Mutational analysis of a minibinder against 4-oxalocrotonate tautomerase

The target was bacterial 4-oxalocrotonate tautomerase, with the sequence: MPLVTVTLTKGKPQQYIEQVSGSINNALLESYMLPPNDLFQRFLQLEPGAFIYDRHYRGGPRSDDFILVEVKSNARRTEEKDAAFKSIVEHLSKSPGVRPEDVMIIFDSHSTAEDYSFGSGISANKN

The starting minibinder had the sequence: GLERLKREFKRFLELQIEFFSKYPSDEWIQDDEARRDYKEVLKYSRKAKKIGGKDIKKSSRLLRRAEKAFKKFQRAVRRYMRRKRRQ

Predicted structure:
């Protein structure tokens, strides 16, 4: 189960947020072995002074439309992560139209079932 | 027609959700055979969806291939789970 956290500057309309959400979900469905009906996303919409990033470090130029996409999941293989990097950028460039240079992606894919409780204090490892 | 095709897609989605409620991806995601079989499911279901109403017969045929691939995937997951329990 991937948890997606998207960080962006506050000020985008709700439709923009929904487009980002759908594009990332579609990308993970096709490239990251995400089963249907497994959607966990949160959006951190920060004041301009609270979201600080280098405009050129190893990429760019980054604009004020820069977004950081973090995906926390159990293990995936390198080829799935590589495919997801490309697919996320491709989908976002079409809807809502985010430039590839403005999308930074980080995978944190080291968790296992013992690291999760989906509710009621029950470990996912106890199924 | 198109309405029947839509019902076929919905039925297949419901079948997948039911299976994944019993076999979450963290159980089988590490098995090479299960992964390969699931990629085949995705291949045919995506093609069927892309065609959709443009060619109902072809879309339905591709969807049936995705369903067949899903049965193969289910068997691979069950075999893997049996091996995992014996270890």
């Amino acid at each position: 189960m991937p948890l997606v956290t998207v960080t962006l500057t506050k000020g985008k309309p709700q439709q923009y947020i929904e487009q980002v959400s759908g594009s990332i979900n579609n990308a993970l469905l096709e490239s990251y072995m995400l089963p249907p009906n497994d959607l966990f996303q949160r959006f951190l919409q920060l004041e301009p002074g609270a979201f600080i990033y280098d405009r050129h470090y190893r990429g760019g130029p980054r604009s004020d439309d820069f977004i950081l996409v973090e995906v926390k999941s159990n293990a995936r293989r390198t080829e799935e992560k590589d495919a997801a990097f490309k697919s996320i950028v491709e989908h976002l460039s079409k809807s809502p139209g985010v430039r590839p240079e403005d999308v930074m992606i980080i995978f944190d894919s080291h968790s296992t079932a013992e690291d999760y409780s989906f509710g009621s204090g029950i470990s996912a490892n106890k199924n | 027609g198109l309405e029947r095709l839509k019902r076929e897609f919905k039925r297949f989605l419901e079948l997948q959700i039911e299976f994944f409620s019993k076999y979450p991806s963290d159980e089988w995601i590490q098995d090479d055979e299960a992964r390969r079989d699931y990629k085949e499911v995705l291949k045919y279901s995506r093609k069927a969806k892309k065609i959709g109403g443009k060619d109902i017969k072809k879309s339905s045929r591709l969807l049936r291939r995705a369903e067949k691939a899903f049965k193969k995937f289910q068997r691979a997951v069950r075999r893997y789970m049996r091996r995992k329990r014996r270890q």

All structures and binding outcomes described here were computed, and none rests on measured affinity.

The first variant, S25→N/Q30→E, was a predicted improvement and became the working design. In the binder's loop, asparagine kept serine's contact with target P35 and added a hydrogen bond to target N74, while position 30 lost its backbone hydrogen bond to target R77. Asparagine's longer reach may have helped, although the two mutations were not tested separately.

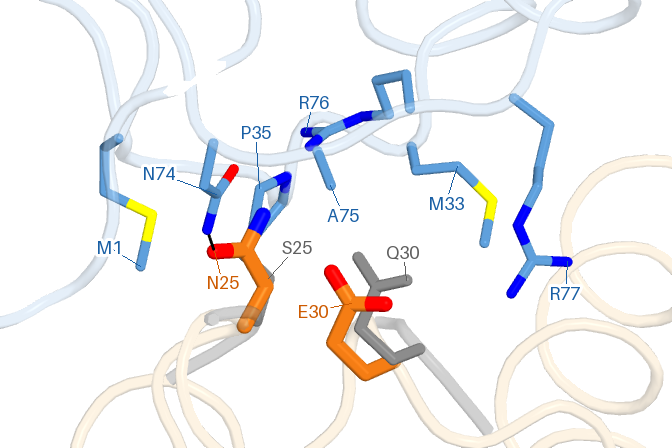
S25→N/Q30→E, with old side chains in gray, new ones in orange, and target residues, including P35, N74 and R77, in blue. Only one of the repeated predictions is pictured each time, with dashes for its possible hydrogen bonds; only those that persist from model to model count as bonds in the text.

When E27→G/I29→L was introduced, predicted binding stayed about level, and the working design was kept. Glycine removed a marginal loop contact with target N127. Leucine still lay against target M33 but no longer against target R76, suggesting that the lost contacts were dispensable or offset elsewhere.

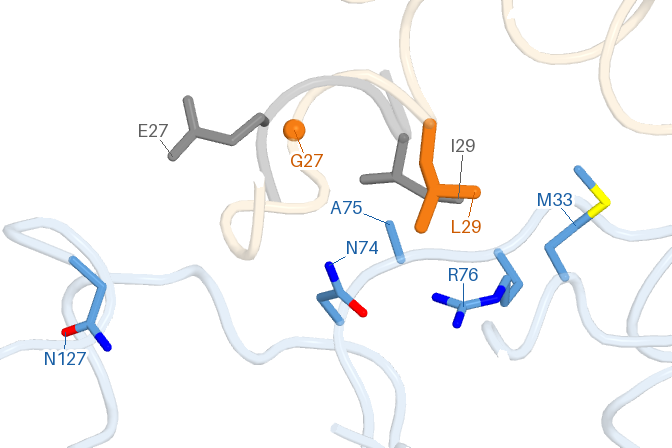
E27→G/I29→L near target M33, R76 and N127.

L42→Q/S45→R, in the binder's second helix, rendered it more potent in the predictions and was carried forward. Where leucine had only grazed the surface, glutamine rested against target E30, S31 and M33 and hydrogen-bonded to the backbone of target Y32 and M33. Arginine bonded to the backbone of target L29, whereas serine had made no stable contact. This exposed stretch of main chain appeared to suit long polar side chains.

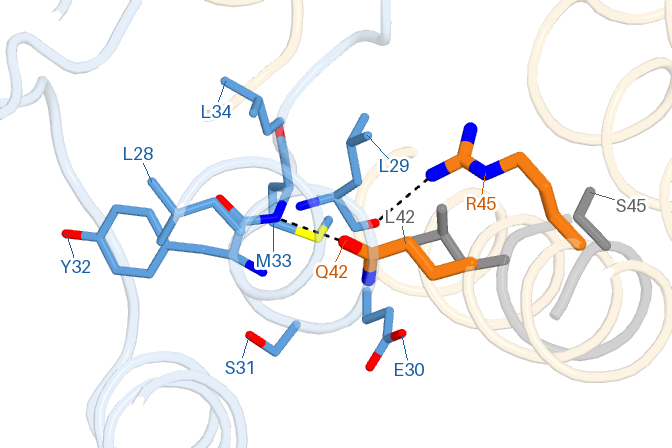
L42→Q/S45→R beside target residues L28 to L34.

Under Q16→V/N25→L, modelled binding was severely impaired, and the variant was discarded. Valine retained the first helix's contact with target P36, and leucine settled onto target M33 and P35, which asparagine had only brushed. However, binder L13 lost target P36, and binder Y38 lost its hydrogen bond to the backbone of target L34. The added hydrophobic contact may have come at the expense of the surrounding fit.

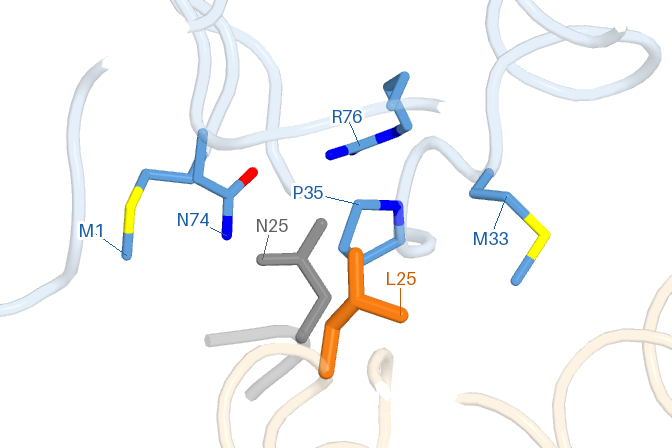
N25→L near target M33, P35 and N74.

N25→E/R35→N amounted to a large predicted setback and was rejected. Binder R35, in the second helix, had lain against target M33 and R77 and formed a salt bridge with target E80, which a short, neutral asparagine cannot do. Binder N25 had made only light contacts. The variant could not be placed reliably on the target, so the cause remained uncertain.

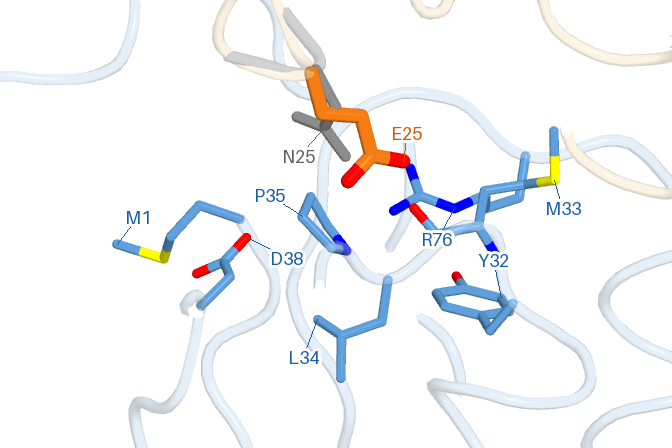
N25→E laid onto the earlier design's pose, near target P35, D38 and R76.

With F20→L/I29→N, computed binding fell sharply, and neither mutation was kept. In the first helix, phenylalanine had covered target P35 and P36, whereas leucine reached only the latter. In the loop, asparagine traded contact with target M33 for a hydrogen bond to the backbone of target A75. Binder Q42 also lost its hold on target M33, so the new polar contacts probably could not repay the lost packing.

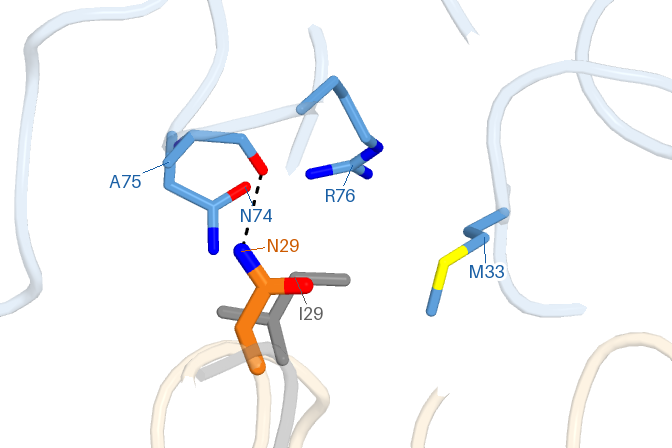
I29→N near target M33 and A75.

I29→L/R46→K raised the binder's expected potency and gave the next working design. Leucine preserved the contact with target M33, which binder W28 now also met. In the second helix, lysine formed a salt bridge with target E30, where arginine had merely rested in the preceding model. That pairing may have contributed, but arginine made the same bridge in other models, so it was an incomplete explanation.

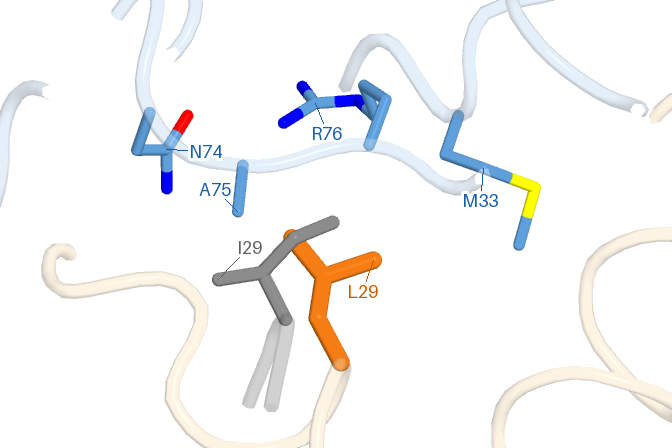
I29→L near target M33 and R76.

Predicted binding under I17→S/L29→I was impaired, and the variant was set aside. In the first helix, serine replaced isoleucine's packing against target N37 with a hydrogen bond, while position 29 stayed on target M33. A small hydroxyl group, which must shed water to bond, may have been a poor substitute for nonpolar bulk.

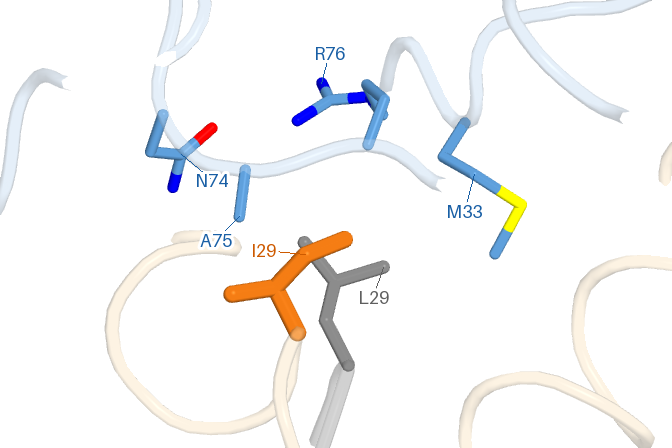
L29→I near target M33 and R76.

For N25→R/K39→G, the prediction was a setback, leaving the working design unchanged. Arginine made far more contact than asparagine, including a salt bridge with target D38, but came close to the positive charge of target R76. Glycine nearly abolished the contact that lysine had made with target M33. Charge repulsion, lost packing and a more flexible second helix were all plausible causes.

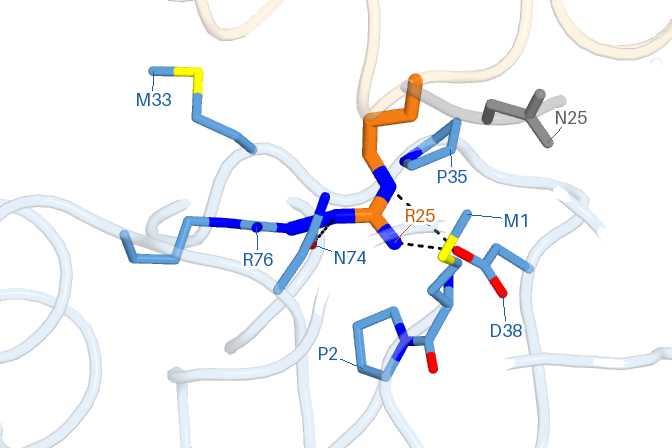
N25→R near target D38 and R76, with the old binder laid onto the new pose.

When R35→K/Q42→R was made, predicted binding dropped steeply, and the pair was abandoned. No trustworthy model of the complex emerged. Lysine kept the charge that had paired with target E80, but arginine may have been too large for the site where glutamine bonded to the backbone of target M33.

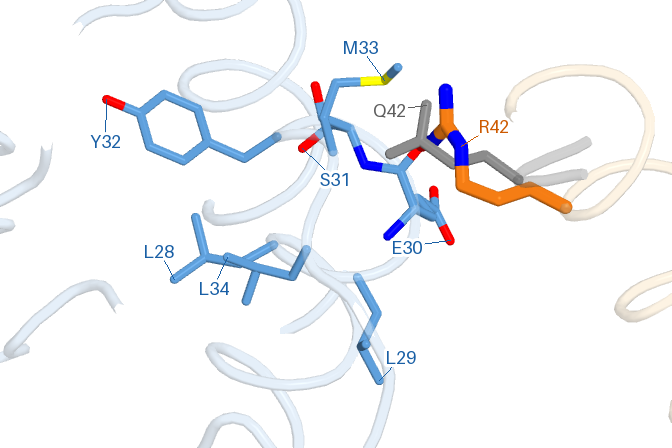
Q42→R beside target E30, Y32 and M33.

P24→K/K39→H left the binder less potent in the calculations and was not adopted. Histidine maintained contact with target M33 and added a hydrogen bond to target E80, while lysine lost proline's faint contact with target N127. These contacts did not explain the decline, although removing proline may have loosened the binder's loop.

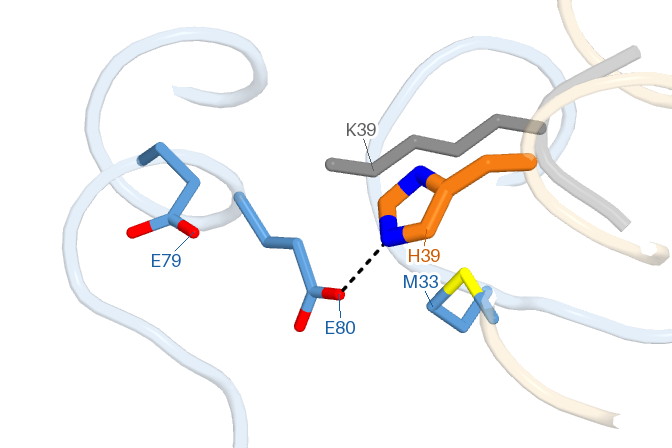
K39→H near target M33, E79 and E80.

Under P24→N/R35→W, computed binding was weakened, and the working design stood. Tryptophan lay against target M33, R77 and E80, but offered the glutamate a hydrogen bond in place of arginine's salt bridge, and binder K39 lost contact with target M33. Asparagine made no lasting contact. Either the missing charge or the missing loop proline could have been responsible.

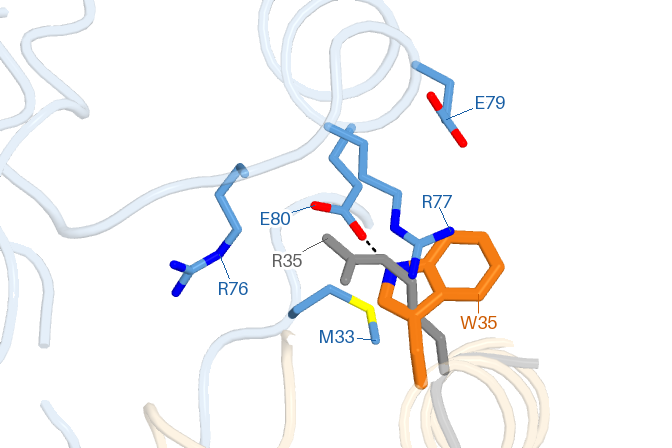
R35→W near target M33, R77 and E80.

Q42→L/K46→R, which restored two starting residues, represented a predicted step backward and was dropped. Arginine preserved the salt bridge with target E30. Leucine still touched target M33 but could not hydrogen-bond to its backbone, making the loss of the glutamine amide the likelier cause.

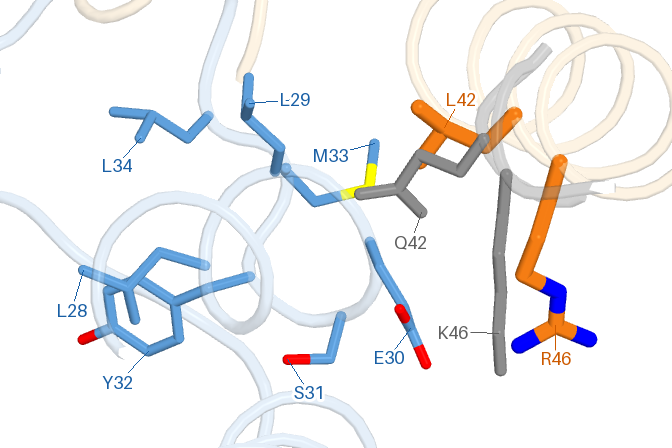
Q42→L/K46→R beside target E30 and M33.

On introducing Q42→L/R45→S, modelled binding declined greatly, and the variant was rejected. The hydrogen bonds from these positions to the backbone of target M33 and L29 disappeared, as did those from binder Y38 to target L34 and from binder K49 to target N26. The penalty exceeded that of the previous variant, which shared the leucine, suggesting that binder R45 made its own contribution.

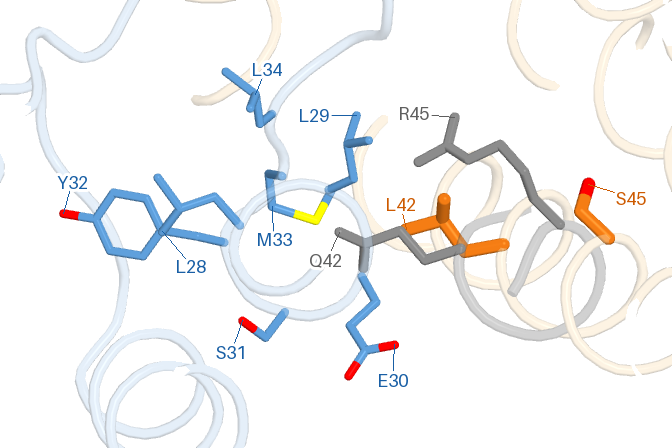
Q42→L/R45→S beside target L29, M33 and L34.

D26→S/Q42→Y made the binder much less potent by prediction and was not retained. Tyrosine lay against target L29 and E30 without glutamine's bond to target M33, and binder R45 and K49 lost their hydrogen bonds. Loop position 26 was marginal before and after, so the bulky ring seemed the more probable source of disruption.

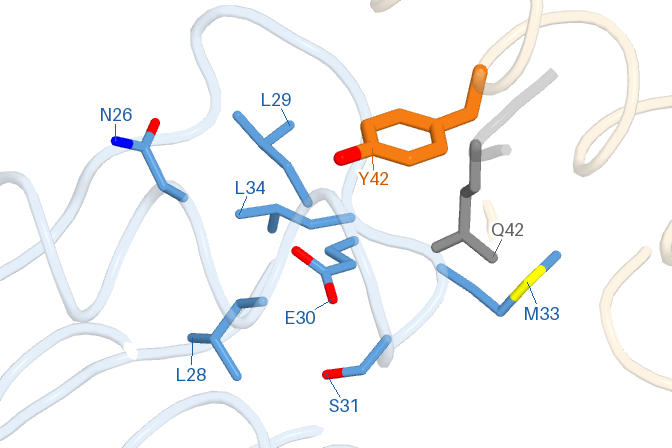
Q42→Y beside target L29, E30 and M33.

Expected binding under Q42→K/R45→L was greatly reduced, and the working design was again kept. The binder's position on the target could not be established. Leucine cannot reproduce arginine's hydrogen bond to target L29, and lysine lacks the amide that had engaged target M33, so both backbone attachments may have failed.

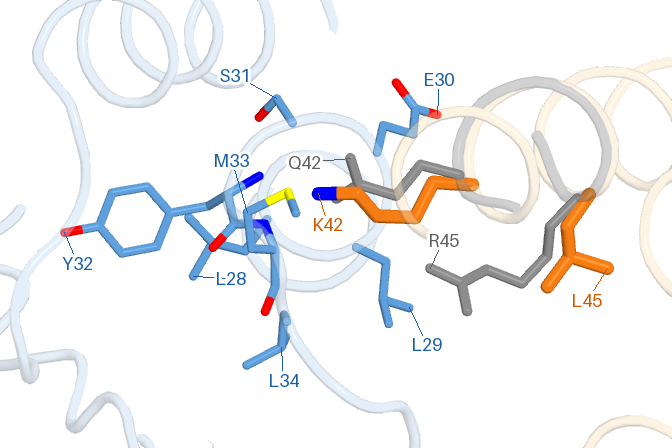
Q42→K/R45→L laid onto the earlier design's pose, beside target L29 and M33.

For E14→K/I56→P, the computed result was an improvement, and both mutations were adopted. Neither position, in the first and third helices respectively, made stable target contact before or after. Binder N25 gained a hydrogen bond to the backbone of target A124, and binder D26 gained one to target N74. Any effect was presumably indirect, and the contacts did not reveal how it arose.

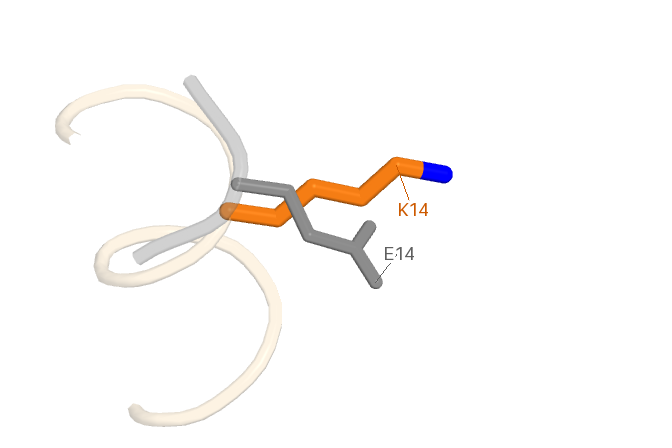
E14→K, with no target residue close enough to be drawn.

This variant was the best overall and was predicted to bind far better than the starting design, with a confidently modelled interface. It carried E14→K/S25→N/I29→L/Q30→E/L42→Q/S45→R/R46→K/I56→P, giving the sequence: GLERLKREFKRFLKLQIEFFSKYPNDEWLEDDEARRDYKEVQKYRKKAKKIGGKDPKKSSRLLRRAEKAFKKFQRAVRRYMRRKRRQ

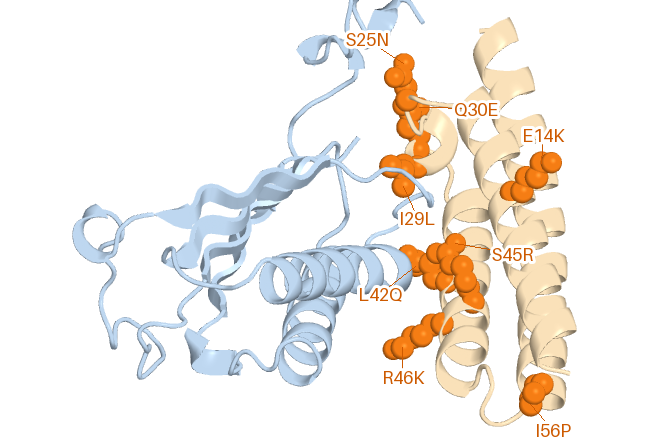
The final complex, with the target in pale blue, the binder in pale orange and side chains that differ from the start as orange spheres.

Taken together, the predictions favored a binder whose second helix hydrogen-bonded to the target's backbone from L29 to L34, using tyrosine at position 38, glutamine at 42 and arginine at 45. Complementary charges flanked this group, with binder D32, R35 and K46 paired with target R77, E80 and E30, respectively. The favored nonpolar contacts were binder L13 and the aromatic F20 on the target's P35–P36 pair, binder I17 on target N37, and an aliphatic residue at binder position 29 on target M33.

Because mutations came in pairs, individual preferences remained inferences. Even so, every variant that replaced binder Q42, R35, K39, P24 or N25 was predicted to bind less well. The predictions thus argued against hydrophobic, aromatic or positive residues at position 42, against charged or hydrophobic replacements for asparagine at 25, and against giving up established packing or a salt bridge for a new hydrogen bond.